# Editing a minibinder against a putative pterin-4-alpha-carbinolamine dehydratase

The target was a putative bacterial pterin-4-alpha-carbinolamine dehydratase.

Target sequence: MSRLDEAAVSAALRRTPGWERGGGELRRTYRFRDFREALAFVNRVGGLAEAAGHHPDIDICYNTVTLALTTHDAGGLTTKDFELARAIGD

Starting minibinder: EYTRIEIEYRDPAGRRRLIVLERGPGAEGSPYADMTYLEVIERADAIAAFLHETPGVPDFRVQVFPAN

Folding the sequences together gives this model.
């Protein structure tokens, strides 16, 4: 999978609401009512990642989950990053 | 593919502790080596839920490192 150029990243980002780009990654922070809801979300993300064959960094701190997506083999963002970001959604 | 999960918490004596779950290629000595990505996440979630309910464990953090 080839790394997207800057114009392609910008276009894809407009179709991927809620996510921010920075440092070659897509990032989004989710906040939940409590820790148990954060864990349930992480489990759903894990299932989506496995189905996609593409996996985010996941950081759970109490009721806050931060996800980071990049394609390490491409050295940046690819369509896989944006597709998974949209699948995770809200 | 390889997955590493770190669970950092403070035990009831106030000491910082680290639980590591590793699965996949390169993790042959791990009790979790033969687990799938989803299985090891579910195990980490179960451990975190247990820590959350344990008296005297005031906080913890879970990090799942990317497989690729």

All structures and outcomes here were computed, not measured.

## L38F/F60I

Basically, L38F/F60I pushed predicted binding far above the starting design's. Binder Leu38 had rested on target Gly46, whereas Phe38 also covered Asn43, Gly47 and Glu50, with a backbone hydrogen bond to Glu50. Glycines leave a helix surface open, which probably suited a flat ring.

Binder Ile60 kept the contact with target Phe35 and added a backbone hydrogen bond to target Tyr62, while binder Tyr37 gained hydrogen bonds to target Glu50 and Pro56. The edits' effects could not be separated, and this design became the parent.

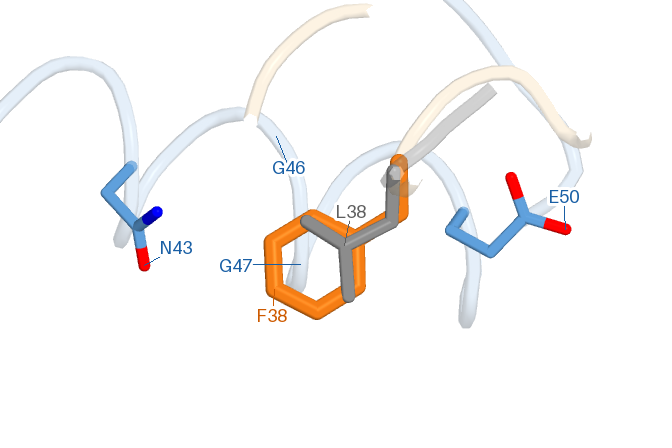
L38F beside target Asn43, Gly46, Gly47 and Glu50, with the old side chain gray, the new one orange and target residues blue. Dashes in these pictures mark polar contacts in a single prediction; the discussion ignores those that don't recur across predictions.

## F38T/V62K

Should F38T/V62K be adopted, the prediction ran, the target would be held far more weakly than by the parent. No reliable binding arrangement emerged. Threonine removed the ring covering the target's glycines, and lysine put a charge where binder Val62 had met hydrophobic target Ile60. Either could have hurt, and neither was kept.

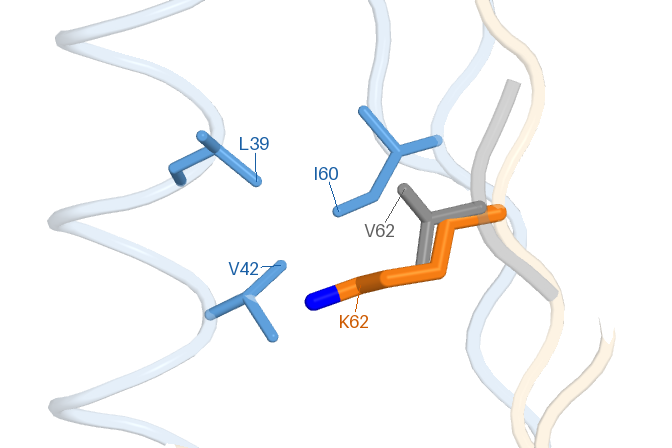
V62K near target Leu39, Val42 and Ile60.

## F65V

For F65V, predicted affinity was far lower than the parent's, and the edit was dropped. The complex could not be modelled with confidence. Binder Phe65 had only grazed target Asp57, so its contacts did not explain the loss.

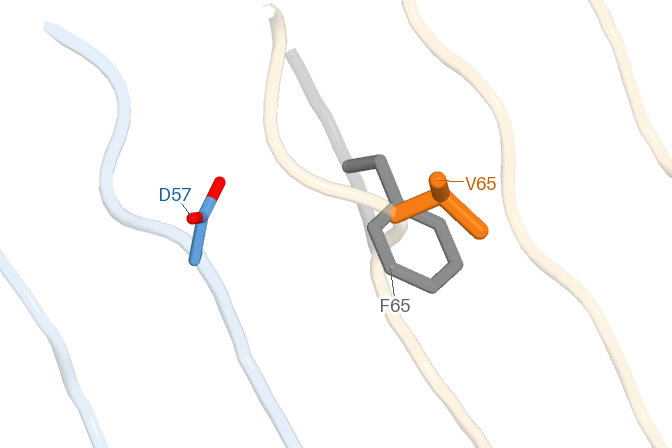
F65V laid onto the parent's pose, near target Asp57.

## Y37V/F38D

It seemed that Y37V/F38D left modelled affinity far lower, so the parent stayed. The binder's placement became uncertain. Both rings facing the target around Gly46, Glu50 and His55 were gone, and the new aspartate may also have been repelled by target Glu50.

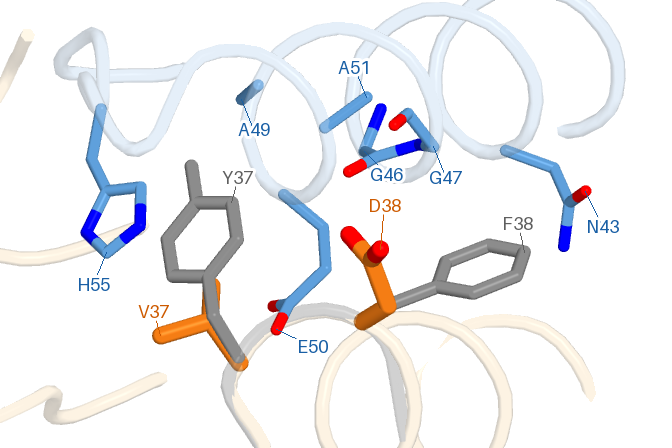
Y37V/F38D laid onto the parent's pose, near target Gly46, Gly47, Glu50 and His55.

## Y37L/I60V

Y37L/I60V was worth a look, because it severely impaired predicted binding. It gave no dependable pose and was discarded. Leucine lacked the hydroxyl with which binder Tyr37 had bonded to the backbone of target Pro56, and valine offered less bulk against target Phe35. Either loss might have mattered.

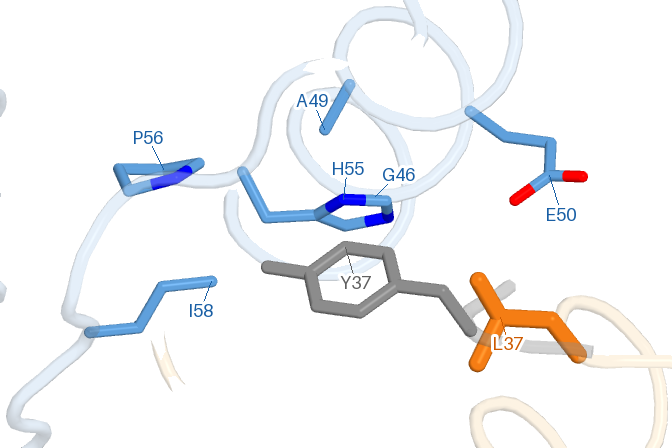
Y37L near target Ala49, Glu50, His55 and Pro56.

## Y37Q

Basically, Y37Q sent predicted binding steeply downward. No convincing complex formed in the model, this time from changing binder position 37 alone. Glutamine can form hydrogen bonds, but presumably could not match tyrosine's reach or its broad surface against target Ala49 and His55. The parent kept tyrosine.

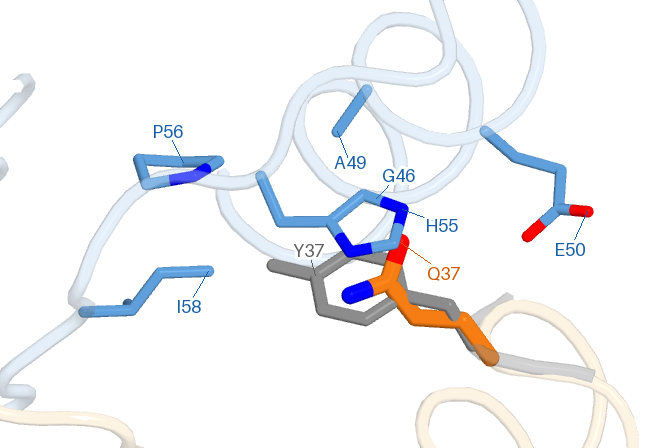
Y37Q laid onto the parent's pose, near target Ala49, His55 and Pro56.

## D45T

With D45T adopted, the target was expected to be held far more tightly. Binder Asp45 had only skimmed target Leu39, Val42 and Asn43. Thr45 settled against Leu39 and Asn43 and hydrogen-bonded to the latter, although binder Phe38 lost its own contact there. An uncharged side chain with both a methyl and a hydroxyl probably suited this partly greasy, partly polar patch. This design became the parent.

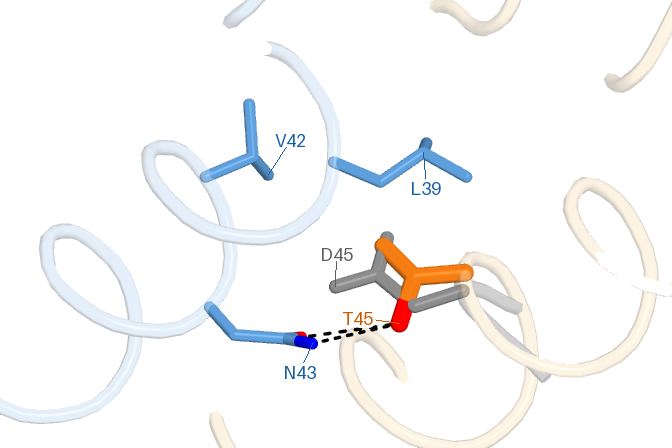
D45T beside target Leu39, Val42 and Asn43.

## D59S

For D59S, computed affinity was similar to the parent's. Binder Ser59 lay against target Tyr62, as aspartate had, and added a hydrogen bond to it. That bond may merely have replaced one with water. Aspartate stayed.

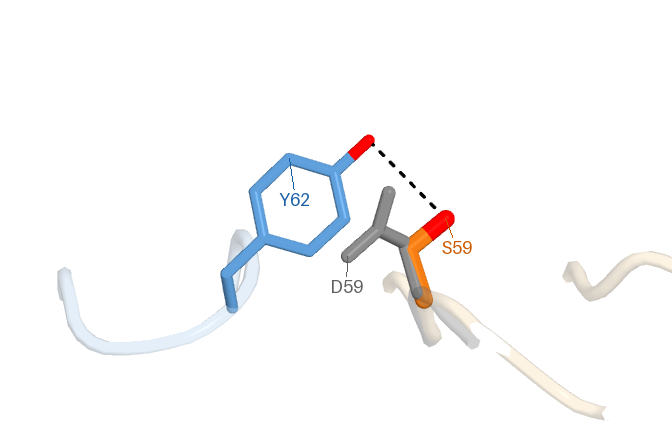
D59S beside target Tyr62.

## Y37R/F65W

Y37R/F65W appeared to leave predicted affinity about where it was. Binder Arg37 kept only the contact with target His55, Trp65 still just brushed target Asp57, and binder Asn68 gained contacts with target His54 and His55. Arginine's long, flat-tipped side chain may have partly stood in for tyrosine, or the other changes may have compensated. The parent was unchanged.

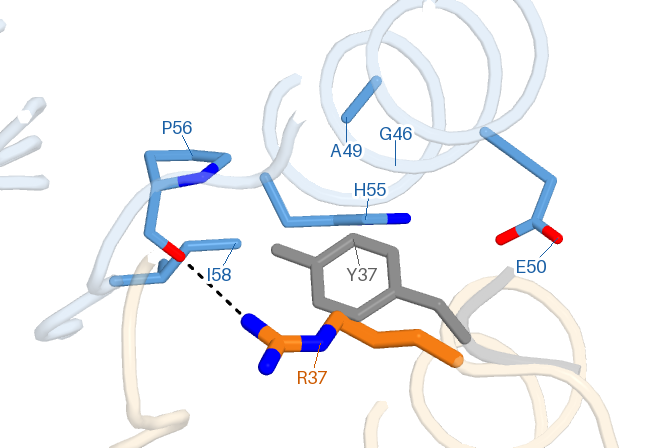
Y37R near target Ala49, Glu50, His55 and Pro56.

## P58R/P66A

P58R/P66A deserved a look, because it improved predicted binding. Binder Ala66 stayed against target His55 and traded proline's packing with target Pro56 and Asp57 for a backbone hydrogen bond to Asp57. Unlike proline, alanine has a backbone NH to donate, which plausibly helped at this strand's end.

Binder position 58 made no lasting target contact before or after, though an indirect effect remained possible. Elsewhere, binder Thr45 reached target Val42, while binder Ile60 lost its backbone bond to target Tyr62. Both edits entered the parent.

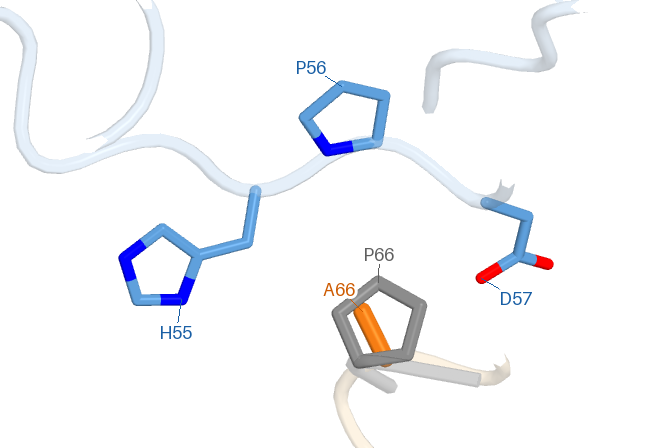
P66A beside target His55, Pro56 and Asp57.

## Y37W/F65I

In short, Y37W/F65I pushed modelled binding downward, and was not kept. Binder Trp37 spread onto target Gly46 and Ile58 but lost the hydrogen bonds to Glu50 and Pro56. Binder Ile65 hardly met target Asp57, yet given the F65V result, losing that ring could also have contributed.

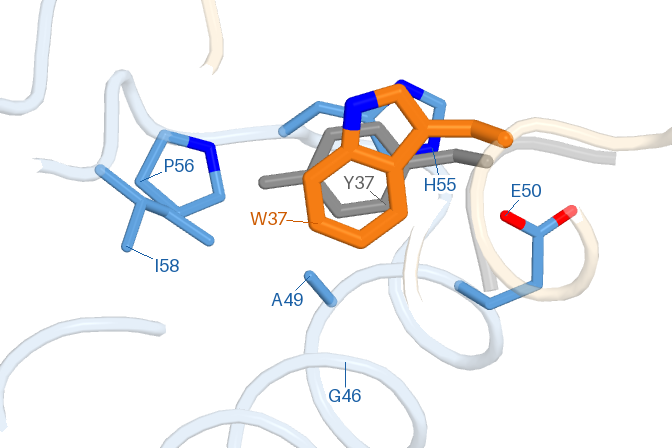
Y37W near target Gly46, Glu50, His55, Pro56 and Ile58.

## R61M

Were R61M adopted, the target would be held about equally tightly, according to the prediction. Binder Arg61's salt bridge with target Asp59 gave way to faint contacts with target Ile60 and Cys61. The bridge apparently added little, as is common when water competes for the charges. Arginine stayed.

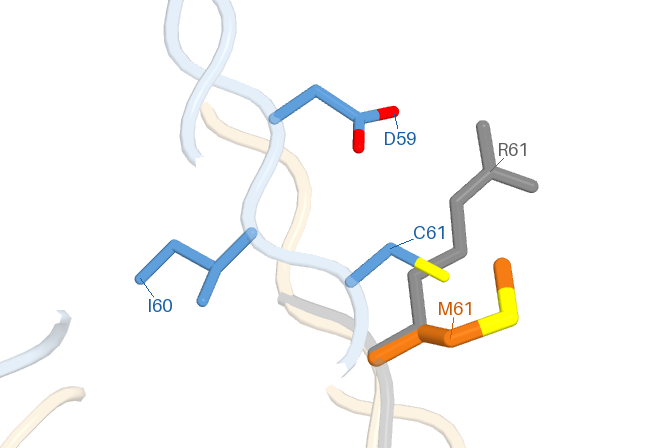
R61M near target Asp59, Ile60 and Cys61.

## R61V

For R61V, predicted affinity roughly matched that of the parent, which remained in place. Binder Val61 also gave up the salt bridge and scarcely reached target Ile60 and Cys61, while binder Ile41 picked up target Val42. Neither length nor charge seemed essential here.

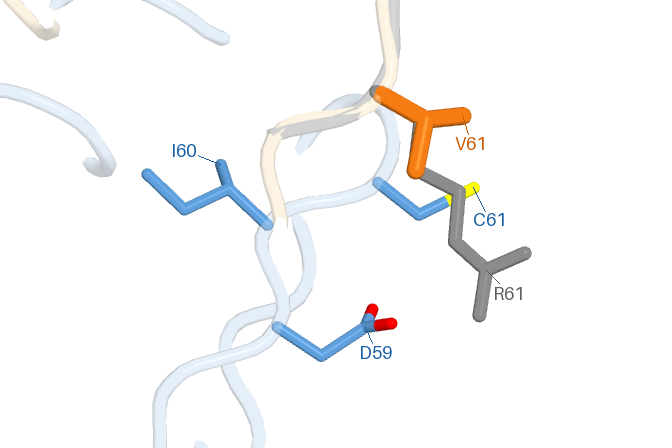
R61V near target Asp59, Ile60 and Cys61.

## T36H/V64R

It seemed that T36H/V64R left computed affinity far lower. Binder His36 largely let go of target Glu50. Binder Arg64 kept valine's backbone pairing and packing with target Ile58 and bonded to the backbone of target Pro56, while binder Tyr37 lost its hold on that proline. Arginine may have displaced the tyrosine, but the paired edits left the cause unsettled. Both were dropped.

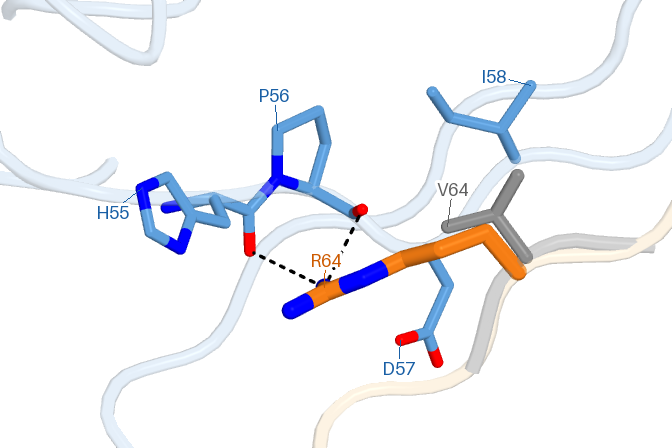
V64R beside target His55, Pro56, Asp57 and Ile58.

## T36R/A67Y

T36R/A67Y was worth a look, because two larger side chains hardly moved predicted binding. Binder Arg36 and Tyr67 preserved the contacts with target Glu50 and His72, respectively. Binder Glu1 lost its hydrogen bond to target His55 and neared the like-charged target Asp73, perhaps offsetting packing gained elsewhere. The parent stood.

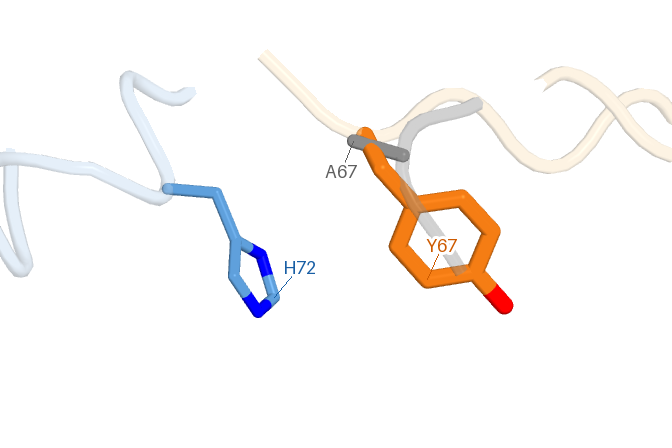
A67Y beside target His72.

## Y37E/A67L

Basically, Y37E/A67L drove predicted binding down. Binder Glu37 hydrogen-bonded to target His55 but lost Ala49, Glu50 and Pro56, and binder Leu67 made only glancing contact with target His72. Binder Phe38 also lost its backbone bond to target Glu50, suggesting that the whole patch had loosened. Neither edit was kept.

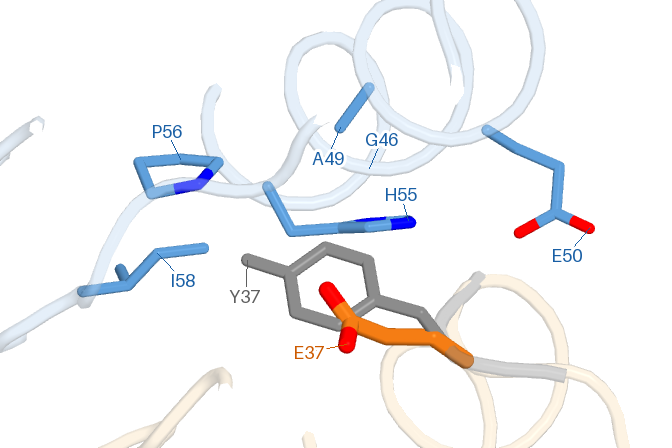
Y37E near target Ala49, Glu50, His55 and Pro56.

## F38Y/R61K

With F38Y/R61K adopted, the target was predicted to be held about as tightly as before. Binder Tyr38 reproduced phenylalanine's contacts with target Gly46, Gly47 and Glu50, consistent with the ring being what mattered. Binder Lys61 leaned on target Cys61 instead of forming the salt bridge. The parent carried on.

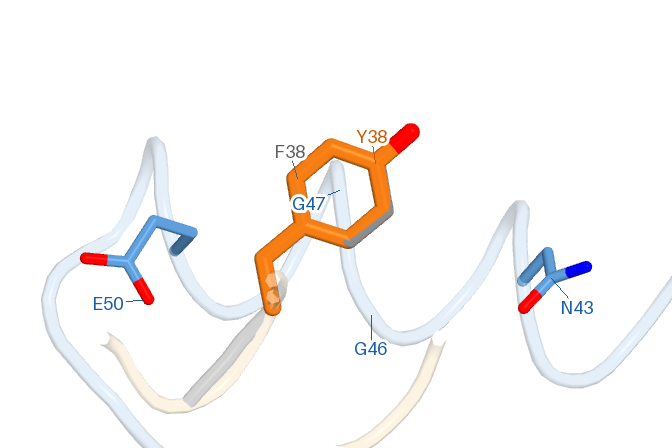
F38Y beside target Asn43, Gly46, Gly47 and Glu50.

## E42S/A49W

For E42S/A49W, modelled affinity was similar to the parent's. Binder Ser42, like the glutamate before it, only grazed target Asn43. Binder Trp49 covered target Phe35, Arg36 and Leu39, where alanine had scarcely reached Leu39. The contacts did not explain why this extra packing brought no net gain, and the edits were left out.

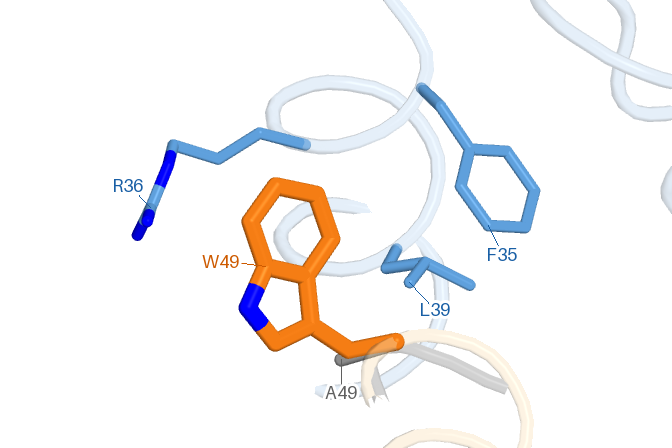
A49W beside target Phe35, Arg36 and Leu39.

## The final design: L38F/D45T/P58R/F60I/P66A

The best design overall carried L38F/D45T/P58R/F60I/P66A. It ranked far above the start, with a confidently predicted interface.

Final sequence: EYTRIEIEYRDPAGRRRLIVLERGPGAEGSPYADMTYFEVIERATAIAAFLHETPGVRDIRVQVFAAN

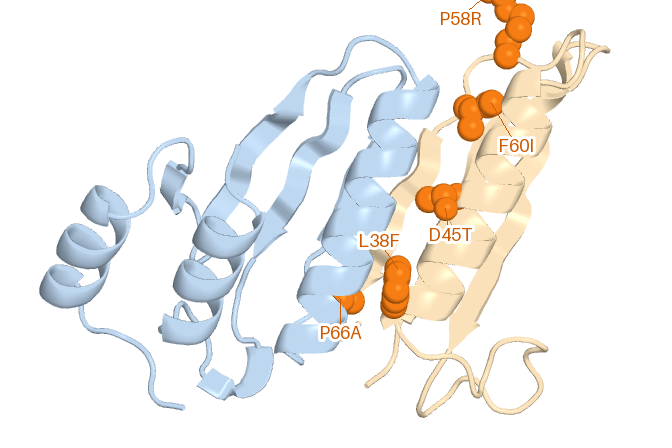
The final complex, with the target pale blue, the binder pale orange and side chains differing from the start as orange spheres.

## What this target wants from a binder

On the binder's helix, the predictions favored tyrosine at 37, against target His55 and Pro56; phenylalanine or tyrosine at 38, over target Gly46 and Gly47; and threonine rather than aspartate at 45, beside target Leu39 and Asn43. Binder Ala48, His52 and Ile60 covered target Phe35, though their individual contributions were not isolated.

Along the binder's strand, the favored design paired the backbones of Val62 and Val64 with target Ile60 and Ile58, and bonded Ala66 to target Asp57. An aromatic residue at binder position 65 also appeared to be preferred, despite minimal target contact. Binder position 61 accepted varied side chains, and 59 accepted serine.

The predictions disfavored glutamine at binder position 37 and valine at 65. They also went against designs with small polar residues at 38 or positive charges at 62 or 64, although those edits were only tried in pairs.